Substitutions in a nanobody against a Pseudoclavibacter NERD domain protein

The target is a NERD domain-containing protein from Pseudoclavibacter sp. AY1F1, possibly just one domain of it. The site spans a helix, a neighboring strand and several loops.

Target sequence: MIVQGRSMLLLDLKYYASGDVTWFSPDGDYLLCRDNPTGREIGSPRRMSRNMKMAHSRFKALFPDHDVRAYVVLIPTNAGLGEIARGTAWPGHVPLVGLPDILDVLRATPQSYAENATDAELRTLLNG

Starting nanobody: EVQLVESGGGLVQAGGSLRLSCVASGIIVEDHVLAWYRQPPGNERDWVATIADDVTEYADSVKGRFTVSRDNAKNTLYLQMNSLEPEDTATYYCWDLNNVIWGQGTLVTVSS

The predicted pose of the binder on its target:
């Protein structure tokens, strides 16, 4: 989790071997990977859980005056991320993004918010 | 089904003004963190401005010249651009940080 004033960014980092590939989900339950040069699916389907949506909902309920946003971030372990097919999202409409996208999100996230969360409140949330 | 549609771009003389609009559907503008980005020809996109609730923030290069605002009744985000310079020439994009969704962009050309 990244905290910046009233902004709380919940990040789920997913590390994948990648390359010239496209990530997509035809059923909304499993994330698939297609090798772009061959057009073939590669690797094993990966289940997309609702854990990030549940965490997002919990933090919004605990901090209703905060900007609470959640993201699933694909991190390549080798040459580049590839593409994420349009409309591909984690359950509960949690966006699936690449590292460049999340860096742009961080750049544009407001920094002048008055801080509303305290260390004690954050520790209580993390222990709950 | 989230869509952001930018408009209001065009050709303007240096020192002039333009107002860009971003009409949103599939979201409630009031509830989201929204930004303007721009991409100069042949260059990387750059952050311009952000609006969230009662807060607005601007890149140093546009402070005092650009104003971001919204009309919640029309579900629309605005960028008022004053004292335009040739360096402001770019395609301007509206961006929803909550969904990581871009509009199609609107071209602004500032001539000397």
């Amino acid at each position: 989790m990244i905290v910046q004033g009233r902004s709380m960014l919940l990040l789920d980092l997913k590390y994948y071997a990648s390359g010239d590939v496209t990530w997509f989900s035809p059923d909304g339950d499993y994330l698939l990977c297609r090798d772009n040069p061959t057009g073939r699916e590669i690797g094993s389907p990966r289940r997309m859980s609702r854990n990030m949506k549940m965490a997002h909902s919990r933090f919004k309920a605990l901090f209703p005056d905060h900007d609470v946003r959640a993201y699933v971030v694909l991190i390549p372990t080798n040459a580049g991320l590839g593409e994420i097919a349009r409309g591909t999202a984690w359950p509960g409409h949690v966006p699936l993004v690449g590292l460049p996208d999340i860096l742009d999100v961080l750049r544009a996230t407001p920094q002048s918010y008055a801080e509303n969360a305290t260390d004690a409140e954050l520790r209580t949330l993390l222990n709950g | 089904e989230v869509q952001l549609v930018e408009s209001g771009g065009g050709l303007v003389q240096a020192g002039g003004s333009l107002r860009l609009s971003c009409v949103a559907s599939g979201i409630i503008v009031e509830d989201h963190v929204l930004a303007w980005y721009r991409q100069p020809p042949g260059n990387e996109r750059d952050w311009v401005a952000t609006i969230a609730d009662d807060v607005t923030e601007y890149a140093d290069s546009v402070k005092g010249r650009f104003t971001v605002s919204r009309d919640n009744a029309k579900n629309t985000l605005y960028l008022q651009m004053n004292s335009l310079e040739p360096e402001d020439t770019a395609t301007y994009y509206c961006w929803d940080l909550n969904n990581v969704i871009w509009g199609q962009g609107t071209l602004v050309t500032v001539s000397s």

Numbering runs sequentially along each chain, with no antibody scheme. All structures and outcomes here are model predictions, untested by experiment.

The first candidate is L97I in CDR3. The binder's Leu97 lies against target Arg69 and Ala108, with a backbone hydrogen bond to Tyr71. The substitution underperforms in silico. Ile keeps that bond and Ala108 but trades Arg69 for Val105. Elsewhere, binder Val33 and Val100 lose contacts while the N-terminus picks up target Arg86, so no single cause stands out.

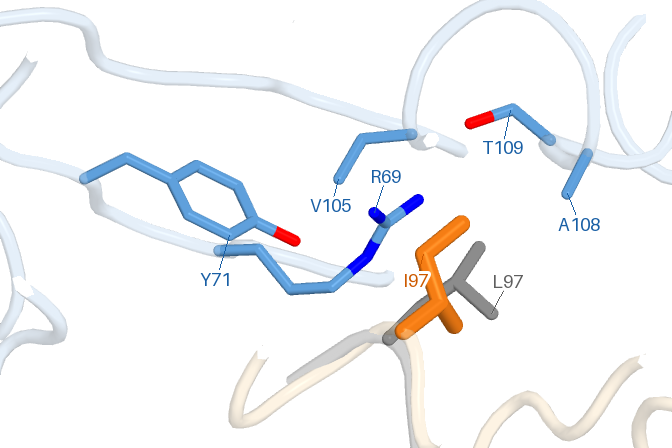
L97I near target Arg69, Tyr71 and Ala108, with the old side chain gray, the new one orange and target residues blue. Only one of the repeated predictions is pictured each time, with dashes for its possible hydrogen bonds; the discussion ignores those that don't recur across predictions.

Next, E57R comes with V100P. Glu57 in CDR2 runs along target Pro110, Gln111 and Ser112, hydrogen bonding to the last two, while Val100 in CDR3 rests on target Tyr71, Pro95, Val97 and Asp101. The pair is predicted to weaken binding greatly. Arg retains only Pro110, and Pro gives up Asp101. Arginine cannot replace a carboxylate as a hydrogen bond acceptor, which may explain part of the loss.

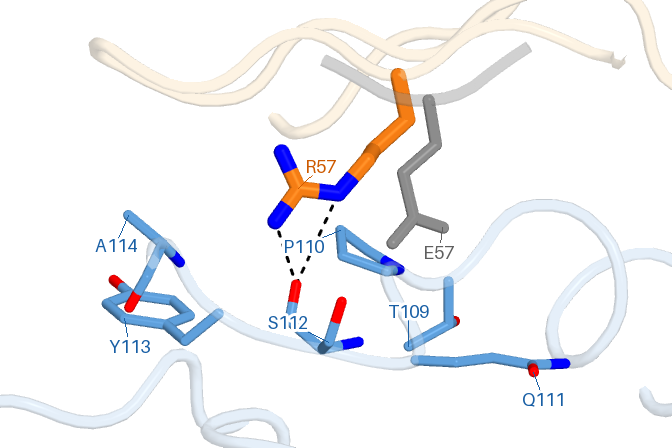
E57R beside target Pro110, Gln111 and Ser112.

V100K changes that same valine alone, on its largely nonpolar patch. It is far inferior by the score, and the complex cannot be placed reliably. Burying a charge against target Pro95 and Val97 is probably costly.

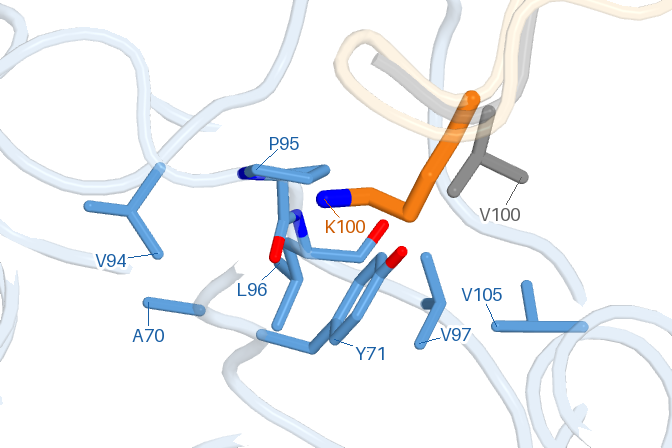
V100K overlaid on the earlier pose, near target Tyr71, Pro95 and Val97.

L97E replaces the leucine touching target Arg69 and Ala108. This candidate underperforms heavily in silico, with no dependable binding mode. Despite the nearby arginine, the spot seems too nonpolar for a carboxylate.

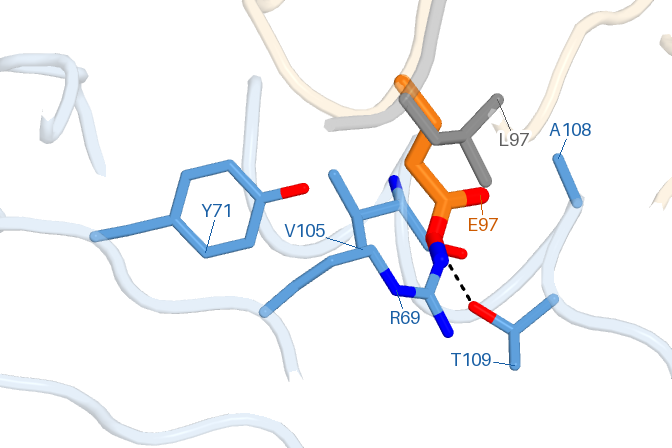
L97E near target Arg69, Val105 and Ala108.

D53Y and L97V arrive together. Asp53 in CDR2 has no consistent partner, and Leu97 still sits by target Arg69, Tyr71 and Ala108. The combination is predicted to strengthen binding and becomes the running best. Tyr reaches target Asp67 and Tyr113, while Val keeps the backbone bond and meets Val105. The added surface at 53 plausibly helps, but the two effects cannot be separated.

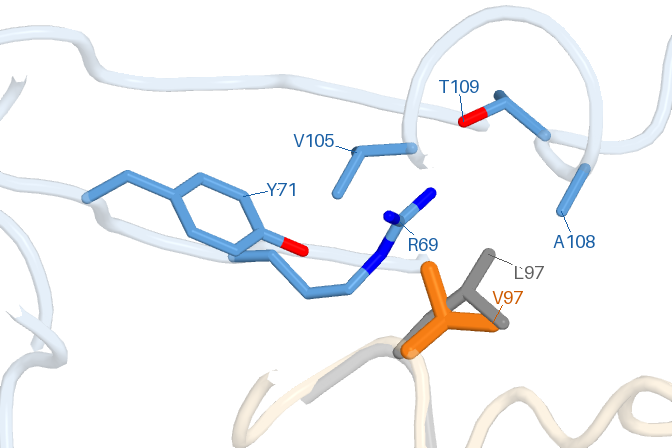
L97V among target Tyr71, Val105 and Ala108.

On that background, V97E is paired with N99Y. The binder's Val97 touches target Val105 and bonds to Tyr71, and Asn99 in CDR3 only grazes target His93 and Pro95. The result is far inferior by the score, with no trustworthy pose. Glutamate's earlier showing makes it the likelier cause.

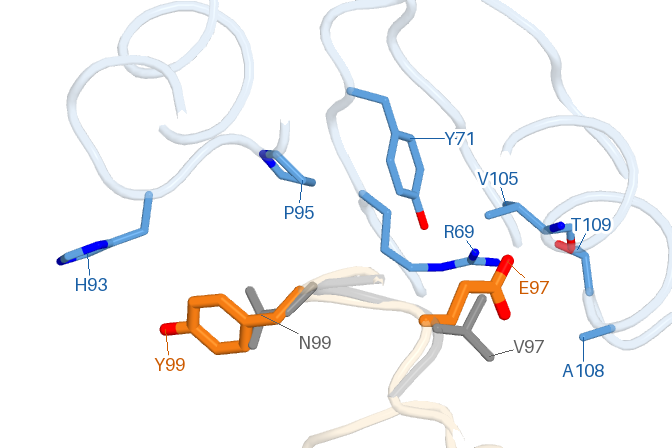
V97E and N99Y overlaid on the earlier pose, near target Tyr71, His93, Pro95 and Val105.

E57Y with V100H alters both the glutamate bonded to target Gln111 and Ser112 and the valine on Tyr71 and Pro95. Predicted binding weakens sharply, and the docking becomes uncertain. Either ring could be a poor fit.

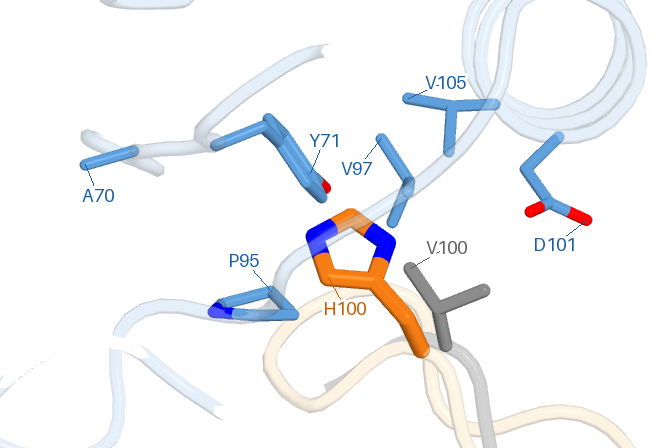
V100H overlaid on the earlier pose, near target Tyr71, Pro95 and Val97.

A52I enlarges a CDR2 alanine that just brushes target Pro110 and Tyr113. It scores about level with the running best and is not kept. Ile presses on both residues, but binder Tyr53 loses Asp67 and Asp54 loses its salt bridge to Arg6, which may cancel the gain.

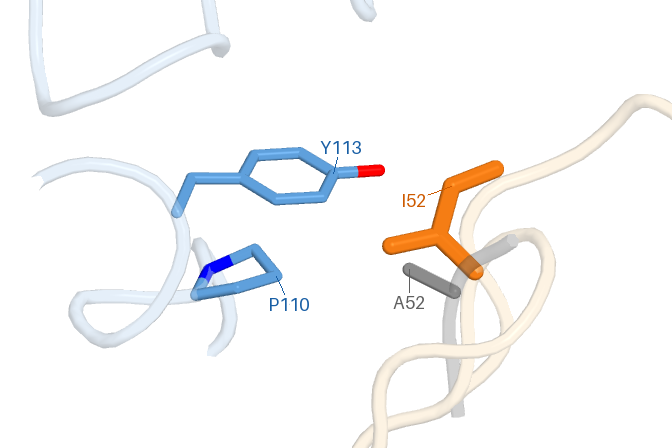
A52I next to target Pro110 and Tyr113.

Then come T56L and N98D. Thr56 in CDR2 makes no lasting contact, and Asn98 in CDR3 leans on target Arg69. The candidate underperforms by a wide margin in silico and yields no reliable complex. An acid beside arginine looks attractive, but any benefit fails to show, and the blame cannot be assigned.

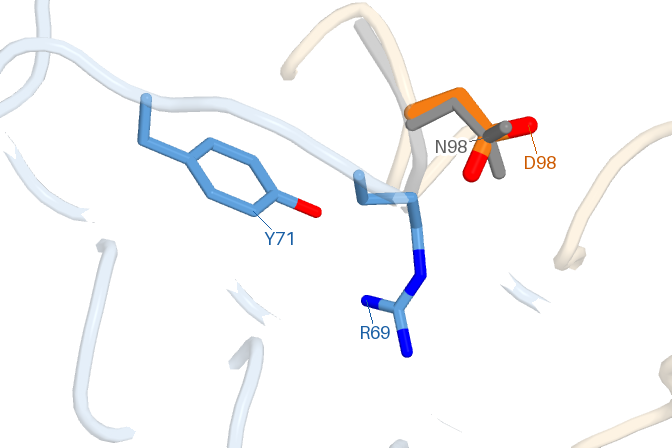
N98D overlaid on the earlier pose, by target Arg69 and Tyr71.

Y53L swaps out the tyrosine resting on target Asp67 and Tyr113. It is superior by the score and is carried forward. Leu holds both contacts and adds Arg6 and His66. A compact, branched side chain probably nestles among these residues more easily than a flat ring.

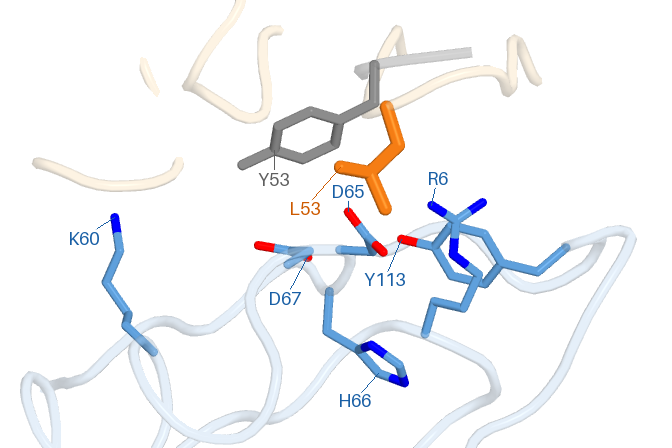
Y53L among target Arg6, His66, Asp67 and Tyr113.

N98L changes the asparagine against target Arg69 on its own. The model predicts much weaker binding and offers no convincing pose. Leucine is similar in size, so asparagine's polar amide or its influence on loop shape may matter.

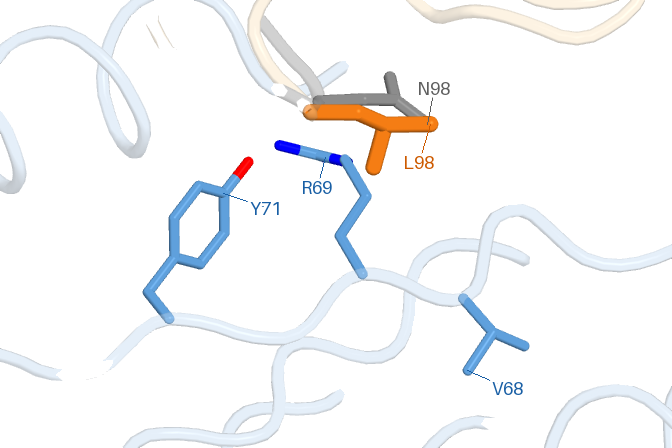
N98L overlaid on the earlier pose, by target Arg69 and Tyr71.

L53N replaces the leucine among target Arg6, His66, Asp67 and Tyr113. It underperforms the running best in silico. Asn finds no stable partner, and binder Ala52 slips off Pro110, suggesting that this position works through nonpolar packing.

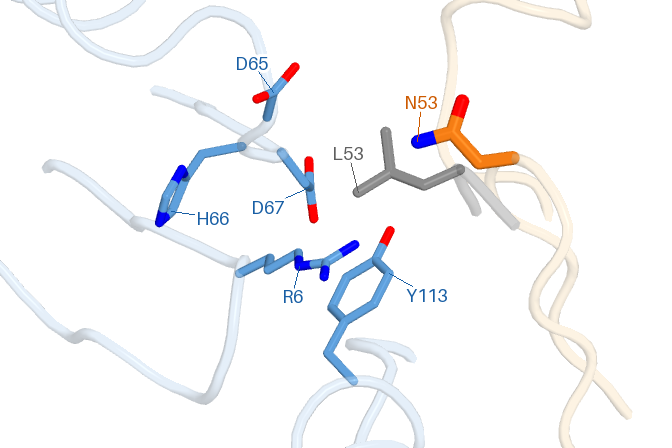
L53N near target Arg6, Asp67 and Tyr113.

W95N takes on the CDR3 tryptophan that covers Asp104, Val105 and Ala108 of the target helix. By the score it is far inferior, and the binding mode is unresolved. A small amide presumably cannot fill the indole's place.

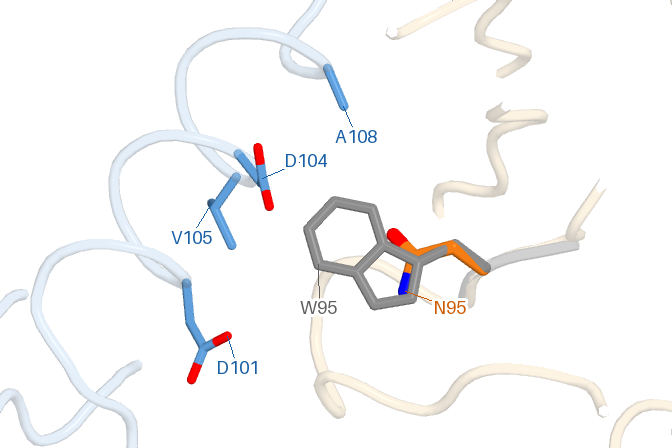
W95N overlaid on the earlier pose, by target Asp104, Val105 and Ala108.

E57N and N99P change the glutamate along target Pro110 to Ser112 and the asparagine skimming His93 and Pro95. Together they are predicted to weaken binding severely, leaving no credible pose. Asn may be too short for the hydrogen bonds, or Pro may distort CDR3.

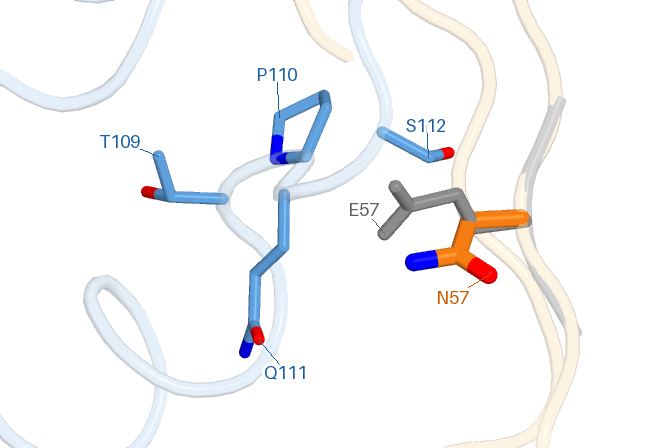
E57N overlaid on the earlier pose, along target Pro110, Gln111 and Ser112.

N99D alone puts a charge on the residue at the fringe of target His93 and Pro95. Predicted binding is essentially unchanged, and Asn stays. Asp makes equally faint contact, as fits a peripheral position.

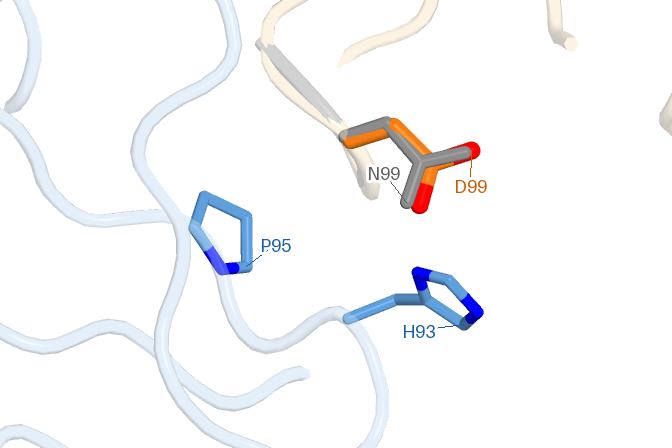
N99D near target His93 and Pro95.

L53D joins N99Q, altering the leucine by target Arg6 and Tyr113 and that same fringe asparagine. The pair underperforms markedly in silico. Gln gains a hydrogen bond to the backbone of target His93, but Asp hardly reaches Arg6 or Tyr113, and binder Val33 and Ala52 lose contacts. Given L53N, losing leucine likely contributes.

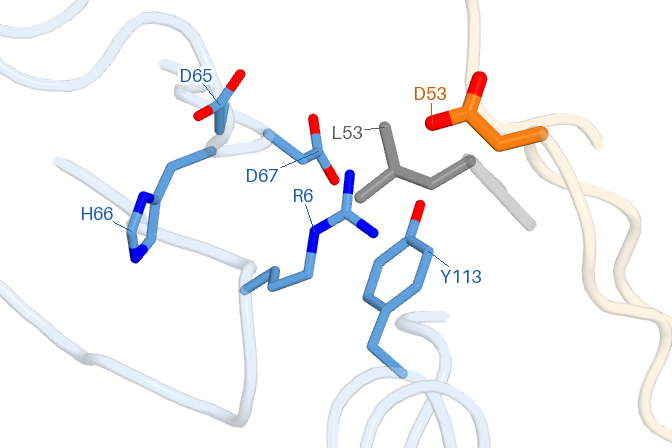
L53D near target Arg6, His66, Asp67 and Tyr113.

L53G is combined with V55E, whose CDR2 valine shares target Tyr113 with Leu53. This candidate is much inferior by the score. Gly has no steady contact and Glu only skims the surface, while the Asp54 salt bridge and one Glu57 bond to target Ser112 disappear. Stripping out both nonpolar side chains seems to loosen the loop.

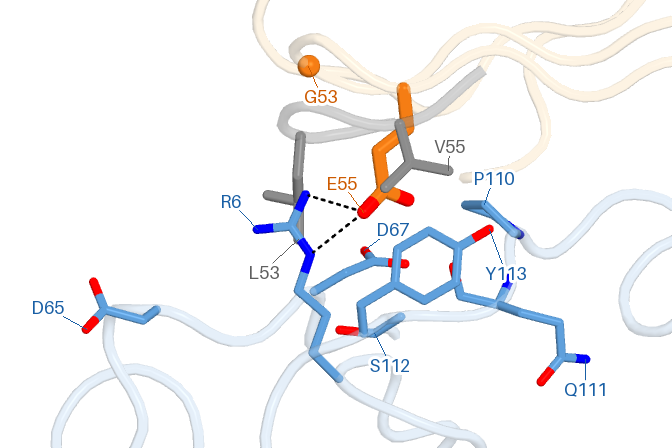
L53G and V55E near target Arg6, Ser112 and Tyr113.

V33G and W95Y shrink the CDR1 valine on target Asp67 and Arg69 and the tryptophan on the helix. Binding is predicted to weaken substantially. Gly scarcely meets Arg69, Tyr keeps only Ala108, and binder Tyr37, Leu53 and Val100 each lose some contact. Reduced packing at either position could be responsible.

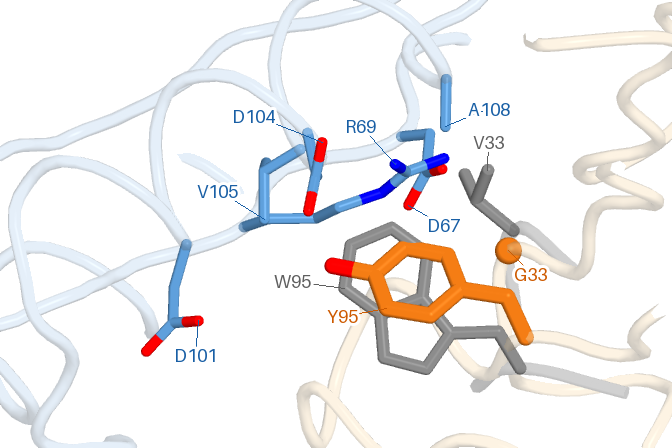
V33G and W95Y near target Asp67, Arg69, Val105 and Ala108.

The best design overall comes from the Y53L candidate and differs from the start by D53L and L97V. It is far superior to the start by the score, with a confidently modelled interface.

Final nanobody: EVQLVESGGGLVQAGGSLRLSCVASGIIVEDHVLAWYRQPPGNERDWVATIALDVTEYADSVKGRFTVSRDNAKNTLYLQMNSLEPEDTATYYCWDVNNVIWGQGTLVTVSS

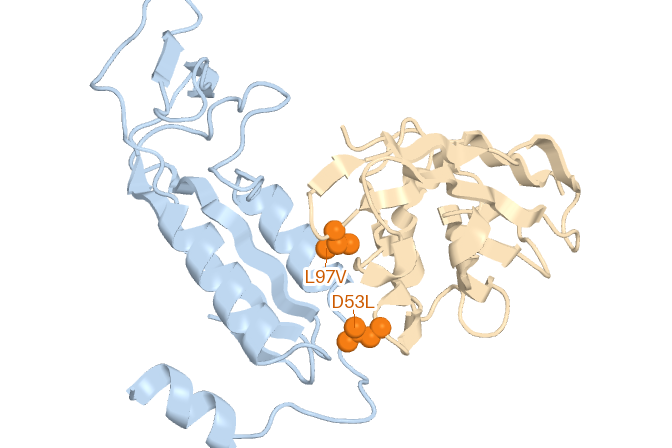
The final complex, with the target pale blue, the binder pale orange and the substituted side chains as orange spheres.

For this target, the predictions favor nonpolar packing supported by a few well-placed polar groups. In CDR3, that means a large tryptophan at 95 over the helix, valine at 97 with its backbone bonded to target Tyr71, asparagine at 98 against Arg69, and valine at 100 on the patch around Pro95. In CDR2, they prefer leucine at 53 to tyrosine or asparagine. They also support keeping Val55 and Glu57, along with Val33 in CDR1, although these were only changed in pairs. Binder Tyr37, Trp47 and Thr50 also hold the helix and Asp54 pairs with target Arg6, but none was varied.

The predictions argue against glutamate at 97, lysine at 100, leucine at 98, and small or polar replacements at 53 and 95, even where an opposite charge lies nearby. Isoleucine at 52 and aspartate at 99 are tolerated but bring no predicted gain.